The target is the (S)-ureidoglycine aminohydrolase cupin domain-containing protein from Burkholderiales.

Target sequence: MYCGVWRCEPGHWRIAFGPHEHELFTVLTGRCRVHAASGGWQEAGPGEALYLPPGFEGSFEVLEALTKTYAIVDRG

Starting antibody Fv, with its heavy chain (HC) and light chain (LC) each numbered sequentially: VH: QVQLVQSGAEVKKPGASVKVSCKASGYTISKYNLTWVRQAPGQGLEWMGWINTYNGDTNYAQRLQGRVTMTTDTSTSTAYMELRSLRSDDTAVYYCARFPSQVILLSPNLKYPWGQGTLVTVSS VL: DIQMTQSPSSLSASVGDRVTITCRASQSIISFLNWYQQKPGKAPKLLISAANRLQSGVPSRFSGSGSGTDFTLTISSLQPDDFATYYCQQNRRNPYTFGQGTKLEIK

In silico complex, binder last:
Amino acid sequence: MYCGVWRCEPGHWRIAFGPHEHELFTVLTGRCRVHAASGGWQEAGPGEALYLPPGFEGSFEVLEALTKTYAIVDRG
Amino acid sequence: QVQLVQSGAEVKKPGASVKVSCKASGYTISKYNLTWVRQAPGQGLEWMGWINTYNGDTNYAQRLQGRVTMTTDTSTSTAYMELRSLRSDDTAVYYCARFPSQVILLSPNLKYPWGQGTLVTVSS
Amino acid sequence: DIQMTQSPSSLSASVGDRVTITCRASQSIISFLNWYQQKPGKAPKLLISAANRLQSGVPSRFSGSGSGTDFTLTISSLQPDDFATYYCQQNRRNPYTFGQGTKLEIK
Repeated sequence: MYCGVWRCEPGHWRIAFGPHEHELFTVLTGRCRVHAASGGWQEAGPGEALYLPPGFEGSFEVLEALTKTYAIVDRG
Repeated sequence: QVQLVQSGAEVKKPGASVKVSCKASGYTISKYNLTWVRQAPGQGLEWMGWINTYNGDTNYAQRLQGRVTMTTDTSTSTAYMELRSLRSDDTAVYYCARFPSQVILLSPNLKYPWGQGTLVTVSS
Repeated sequence: DIQMTQSPSSLSASVGDRVTITCRASQSIISFLNWYQQKPGKAPKLLISAANRLQSGVPSRFSGSGSGTDFTLTISSLQPDDFATYYCQQNRRNPYTFGQGTKLEIK
């Protein structure tokens, strides 16, 4: 398990999770959107948490400079 | 209170078009995709497509491609589904709904409402 | 397109019974599967998302399990309010197809 605090300036990049990879994160400051390759998305701001399940394919968009706490599990 | 409220029932002749409205309240319509589903009498649920309500992108069921148009008017918080060249087998209840995404917002207040449904009858 | 096949198509059961409904995908959908309940004349209601995530306000006697191609909805002790038609739906790949439904009736 990997966990910590992560900071990022606005940007947008692809992400792809392996079949055993999970991420849970909570936004402390800033705002983001996570887009599924299949066309859905979910926005999160301060105090909100997102779970990205195994096999997720899509993109991560930072709308306002983001600080998040995260936990990543990969049981591959 | 998060709600989707649809326009009333319609009776159409074959070859006509129908446009069903879906008004969102209690949330910002441009924050979530909106999905349309239909159900013929006595039959199961048929996914019709979704619209990305912030950028207008759509994905339609292939059998409806060319006959369906989904749109959003964010100024009135209303989505629309138009089905053209109607046939008798388009008789169904049409639903709009917020579906869960692959990315999961962890919130005790997260809701996935469905509209009440709009019966469209196509009779010749 | 990913085809979703439910089993059984219908069943009769008594209050208090344990009920199991299955859903099979024609290719792996990992855990991108939703379960809906629909009563006559009403819109469907989401019960479970992501194969096993129980929605707020849904009784704990409902549970979901499975991954890959084989999924199960279980009602541990059937109540009168549970007689309905149940649908699975995958949201792994467009089009987001539904199973054909399982009608659960009072014995």

All structures and binding outcomes here come from computation, not from experiment.

The first step makes HC Gln102→Met/Leu106→Val in CDR-H3, and predicted affinity is lower than for the starting design. Met102 still rests against target Ala36 and Phe56 but loses glutamine's hydrogen bond to Ser38. HC Val106 keeps the backbone hydrogen bond with target Ala49 but no longer reaches Leu24 or Tyr51. Either loss could matter, and neither mutation is kept.

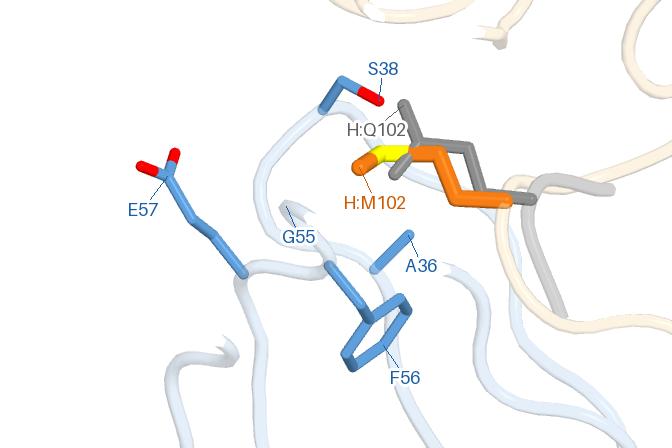
HC Gln102→Met near target Ala36, Ser38 and Phe56, with the old side chain in gray, the new one in orange and target residues in blue. Each close-up shows one of several predicted models, with close polar atoms joined by dashes; the discussion ignores those that don't recur across predictions.

With HC Asn33→Ser/Val103→His, predicted affinity is far lower. Originally, Asn33 in CDR-H1 touches target Trp41, while HC Val103 in CDR-H3 sits among target Val34, Gln42, Leu50 and Phe56. The mutant cannot be placed reliably on the target. A larger, polar histidine may suit that mostly hydrophobic pocket poorly, though the two mutations are not separated.

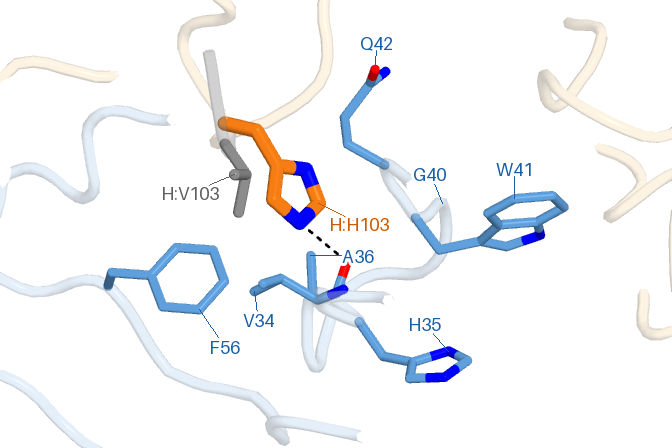
HC Val103→His among target Val34, Trp41, Gln42 and Phe56.

HC Val103→Tyr on its own also gives far lower predicted affinity. Again no dependable binding geometry emerges, and this time the one position is responsible. The likely reason is that an aromatic ring cannot fit where valine nestles between target Val34, Leu50 and Phe56.

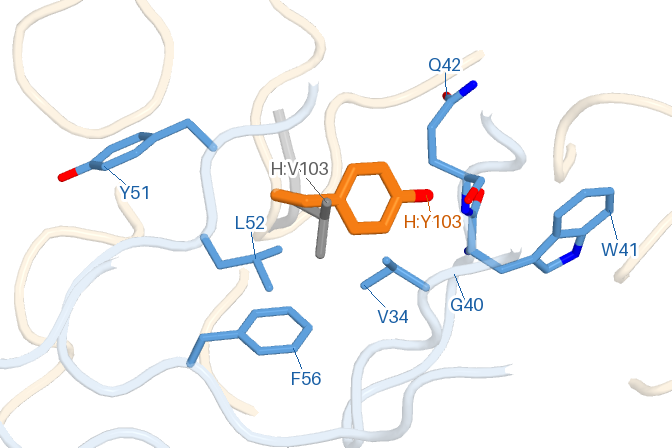
HC Val103→Tyr with target Val34, Gln42, Leu52 and Phe56.

LC Phe32→Gly/Arg93→Pro leaves predicted affinity about the same, so the starting design stays. The mutations remove a CDR-L1 ring from target Pro53 and a CDR-L3 salt bridge to target Glu57. New contacts may compensate, including LC Ile30 against target Pro19 and a hydrogen bond from HC Trp50 to the backbone of target Ser38.

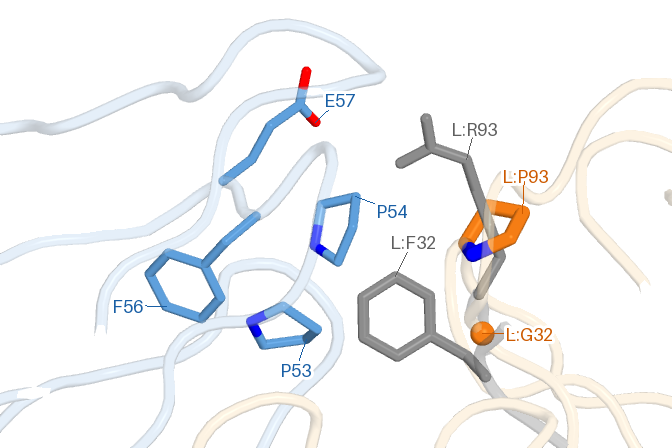
LC Phe32→Gly/Arg93→Pro beside target Pro53, Pro54, Phe56 and Glu57.

Next comes HC Leu105→Val in CDR-H3, for which predicted affinity is lower. Both side chains lie against target Gln42 and Leu50, so the contacts do not explain the drop. Leucine's longer reach may simply cover that surface better.

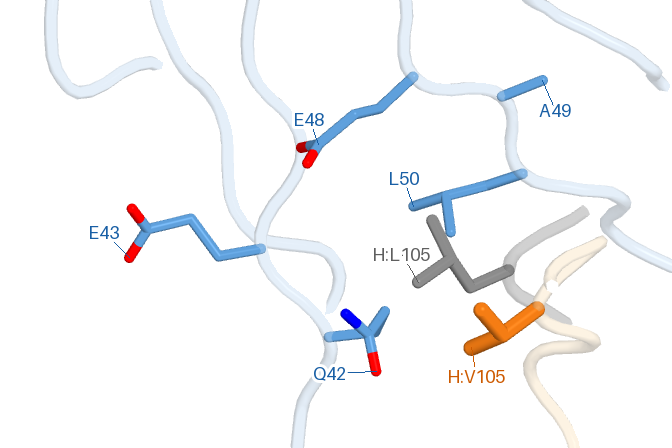
HC Leu105→Val next to target Gln42 and Leu50.

After HC Leu106→Phe, predicted affinity is essentially unchanged, and the mutation is not adopted. Like leucine, phenylalanine meets target Leu24, Ala49 and Tyr51 and keeps the backbone hydrogen bond with Ala49. There seems to be room for a ring here, but little reward for it.

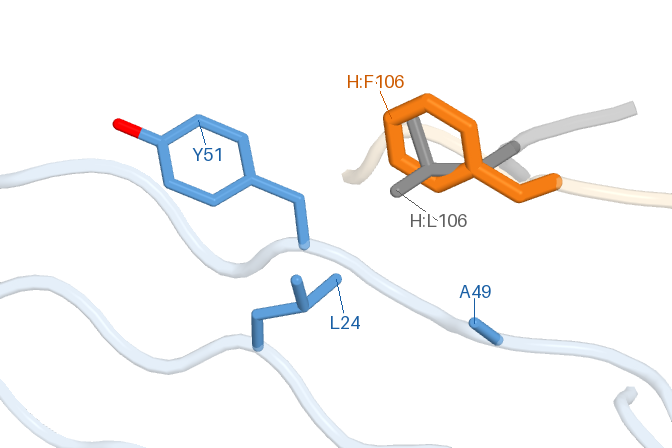
HC Leu106→Phe with target Leu24, Ala49 and Tyr51.

LC Arg92→Asn in CDR-L3 lowers predicted affinity. Arginine forms a salt bridge with target Glu57 and a hydrogen bond to the backbone of Gly55, whereas the short, neutral asparagine only grazes target Ser38. Neighbouring LC Arg93 loses its own bridge to target Glu57 too. Both reach and positive charge probably count at LC position 92.

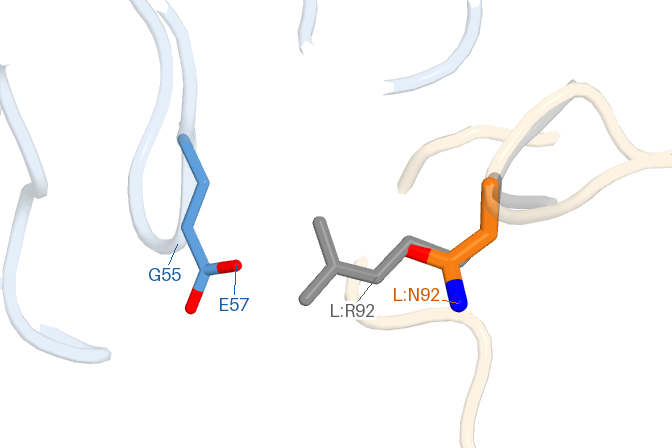
LC Arg92→Asn near target Gly55 and Glu57.

For HC Lys31→Val/Val103→Leu, predicted affinity is far lower. No trustworthy complex is modelled. Lys31 in CDR-H1 has a salt bridge with target Glu43, although it also lies near the positive target Arg31, and valine removes that charge. At HC position 103, leucine is hydrophobic but branches farther from the backbone than valine, so its shape may fit badly. Either mutation could be responsible.

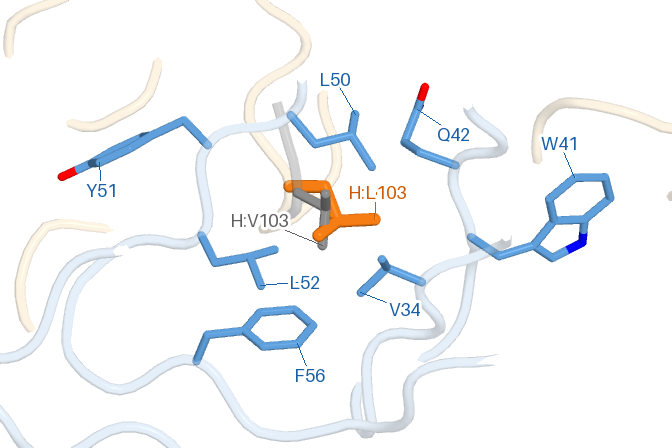
HC Val103→Leu among target Val34, Gln42, Leu50 and Phe56.

Combining HC Val103→Trp/LC Arg93→Ala likewise sends predicted affinity far lower. The model finds no convincing way to dock this variant. Alanine cannot form the salt bridge to target Glu57, but losing that bridge was tolerated in the earlier proline variant. Tryptophan's bulk in the valine pocket is therefore the stronger suspect.

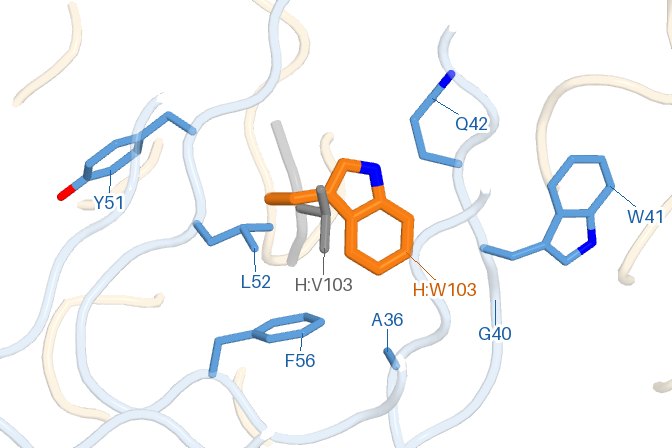
HC Val103→Trp with target Trp41, Gln42, Leu52 and Phe56.

With HC Pro108→Arg in CDR-H3, predicted affinity is higher, and this becomes the best design so far. Proline has no lasting contact with the target, while arginine forms a salt bridge with target Glu48. Adjacent HC Ser107 also settles against target Glu48 and hydrogen-bonds to the backbone of Ala49. The gain may reflect both the charge pairing and a loop freed from proline's constraint.

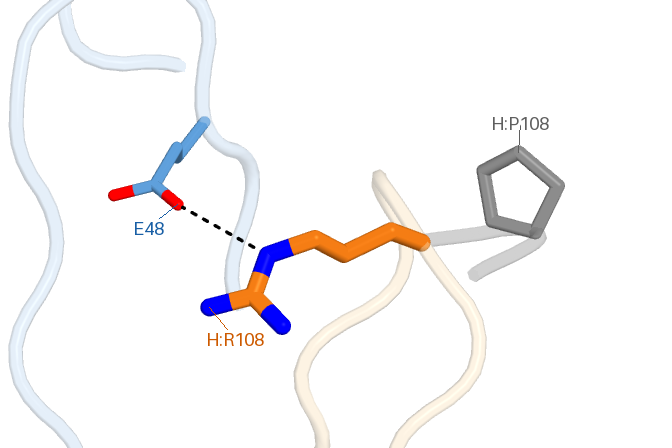
HC Pro108→Arg beside target Glu48.

On that background, HC Tyr54→Lys/Leu106→Ala gives higher predicted affinity, and both mutations are carried forward. In CDR-H2, Lys54 touches target Arg33 and Trp41 as tyrosine did, but brings a positive charge near Arg33, while a similar unfavorable approach by HC Lys31 disappears. HC Ala106 gives up target Leu24 and Tyr51 yet retains the backbone hydrogen bond with Ala49. These contacts do not clearly explain the gain, though they suggest that a large side chain is dispensable at HC position 106.

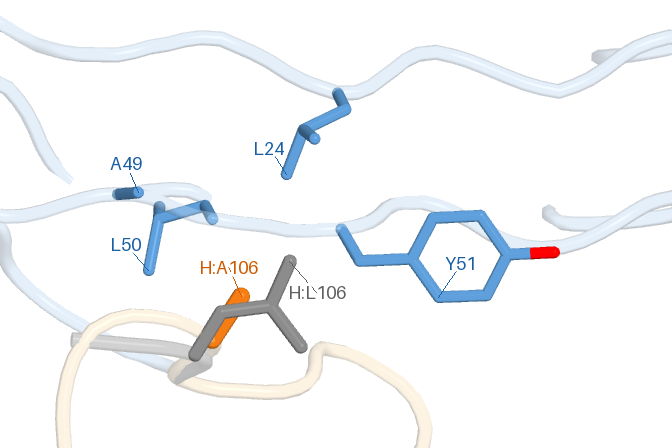
HC Leu106→Ala with target Leu24, Ala49 and Tyr51.

LC Arg92→Tyr has lower predicted affinity than the best design so far. Tyrosine merely brushes target Ser38 and Gly55, replacing neither the Glu57 salt bridge nor the hydrogen bond to Gly55. Since a small and a large neutral residue both fall short, size alone seems no substitute for arginine's charged tip.

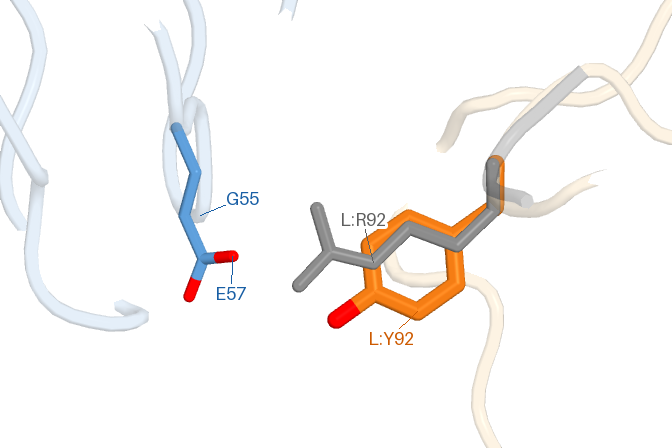
LC Arg92→Tyr near target Gly55 and Glu57.

When HC Trp50→Asn is made in CDR-H2, predicted affinity is lower. Tryptophan lies over target Gly39 and hydrogen-bonds to the backbone of Ser38, while asparagine makes no persistent contact. Glycine leaves the target backbone exposed, and a broad ring is plausibly well suited to covering it.

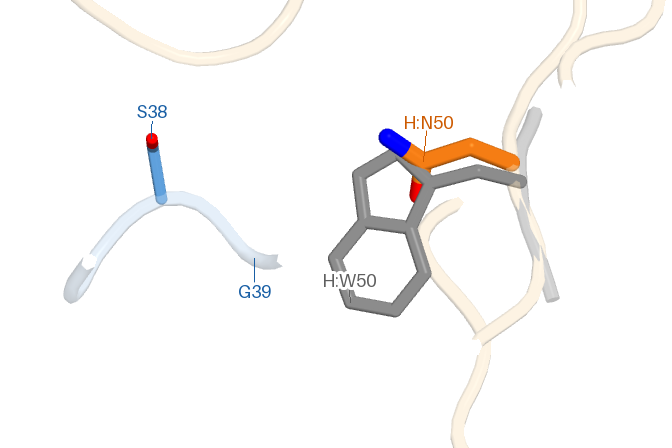
HC Trp50→Asn beside target Ser38 and Gly39.

HC Lys54→Tyr/Val103→Ile makes little difference to predicted affinity and is not kept. The restored tyrosine touches target Arg33 and Trp41 without the charge repulsion. Isoleucine retains valine's partners and adds target His35, Ala36, Trp41 and Leu52. Like valine, it branches at the beta carbon, which may be why the pocket accepts it. The added contacts bring no net benefit, although the two mutations could be offsetting each other.

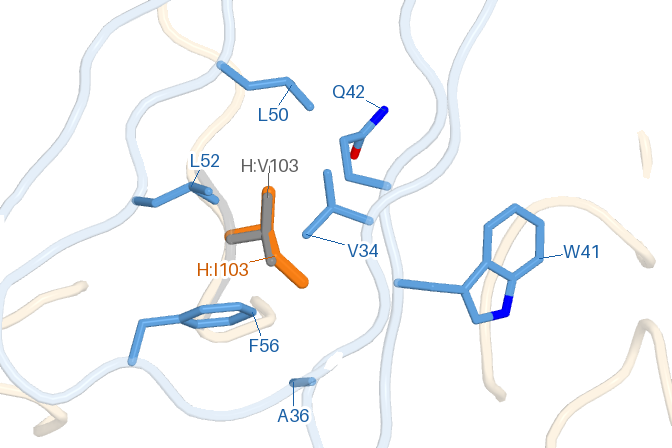
HC Val103→Ile among target Val34, Trp41, Leu50, Leu52 and Phe56.

The step to HC Leu110→Pro in CDR-H3 yields lower predicted affinity. Leucine only skims target Gln42, and losing so faint a contact hardly explains the result. Proline restricts the backbone and lacks an amide hydrogen, so it may disturb the shape of the loop.

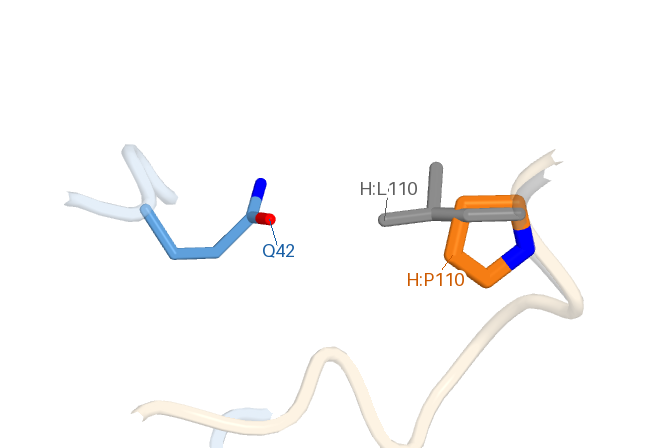
HC Leu110→Pro near target Gln42.

With LC Ile30→Phe/Tyr96→Leu, predicted affinity is higher, and the pair joins the best design so far. Phe30 in CDR-L1 keeps isoleucine's contacts with target Pro54 and Gly55 and extends to Pro19; aromatic rings often stack well on prolines. In CDR-L3, LC Leu96 gives up tyrosine's hydrogen bonds to target Ser38 and retains only a glancing contact. Meanwhile HC Trp50 closes in on target Ser38, and HC Asn33 and Ser101 meet target Gly40. The benefit could come from the new ring, this repacking or both.

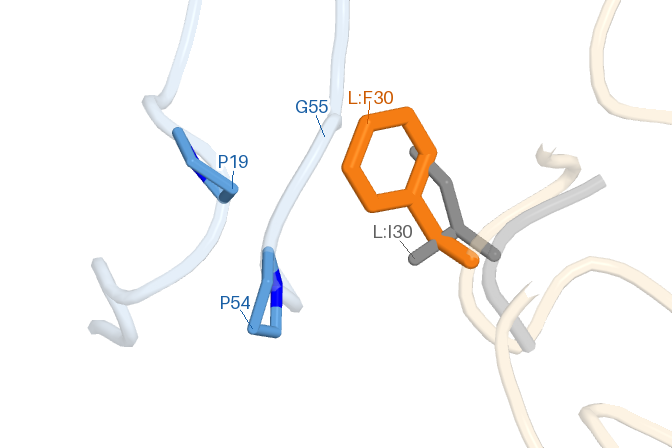
LC Ile30→Phe with target Pro19, Pro54 and Gly55.

LC Arg93→Tyr results in lower predicted affinity and is set aside. The salt bridge with target Glu57 gives way to a faint touch on Ser38. Other contacts shift too, with HC Asn33 leaving target Trp41 and HC Gln102 losing a hydrogen bond to the backbone of target Glu57. Because proline was tolerated here alongside LC Phe32→Gly, these wider shifts may matter as much as the lost charge.

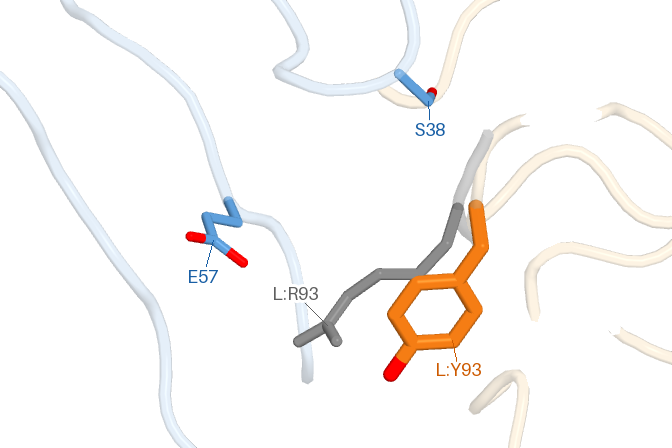
LC Arg93→Tyr near target Ser38 and Glu57.

The best design overall carries HC Tyr54→Lys/Leu106→Ala/Pro108→Arg and LC Ile30→Phe/Tyr96→Leu, and its predicted affinity is far higher than that of the starting design.

Its sequence: VH: QVQLVQSGAEVKKPGASVKVSCKASGYTISKYNLTWVRQAPGQGLEWMGWINTKNGDTNYAQRLQGRVTMTTDTSTSTAYMELRSLRSDDTAVYYCARFPSQVILASRNLKYPWGQGTLVTVSS VL: DIQMTQSPSSLSASVGDRVTITCRASQSIFSFLNWYQQKPGKAPKLLISAANRLQSGVPSRFSGSGSGTDFTLTISSLQPDDFATYYCQQNRRNPLTFGQGTKLEIK

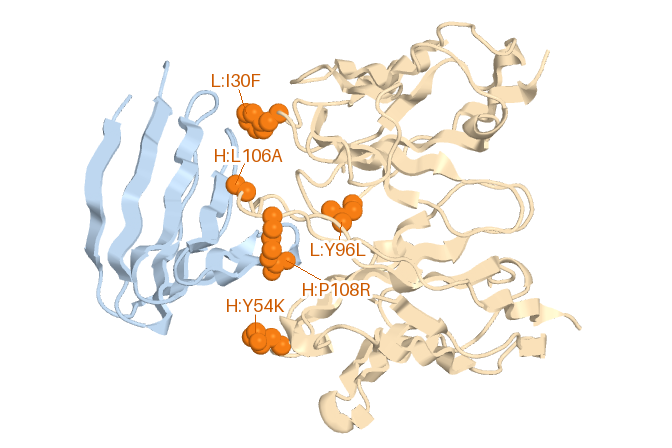
The whole final complex, with the target in pale blue, the binder in pale orange and side chains that differ from the start as orange spheres.

Against this target, the predictions favor a CDR-H3 that runs along a target strand, with HC positions 104 and 106 forming backbone hydrogen bonds to target Tyr51 and Ala49. HC position 103 calls for a compact, beta-branched hydrophobic residue, valine or possibly isoleucine, and position 105 does better with leucine than valine. The side chain at HC 106 has more latitude. Arginine is favored over proline at HC 108, though its salt bridge to target Glu48 is not evident in the final complex, where the contacts of HC Ser107 persist.

Around that loop, the predictions favor HC Trp50 over target Ser38 and Gly39, and arginine facing target Glu57, clearly at LC 92 and less consistently at LC 93. LC Phe30 with Leu96, and HC Lys54 with Ala106, are supported only as pairs. The changes to avoid are neutral replacements for LC Arg92, tyrosine at LC 93, a small polar residue at HC 50, proline at HC 110 and, above all, a bulky ring at HC 103.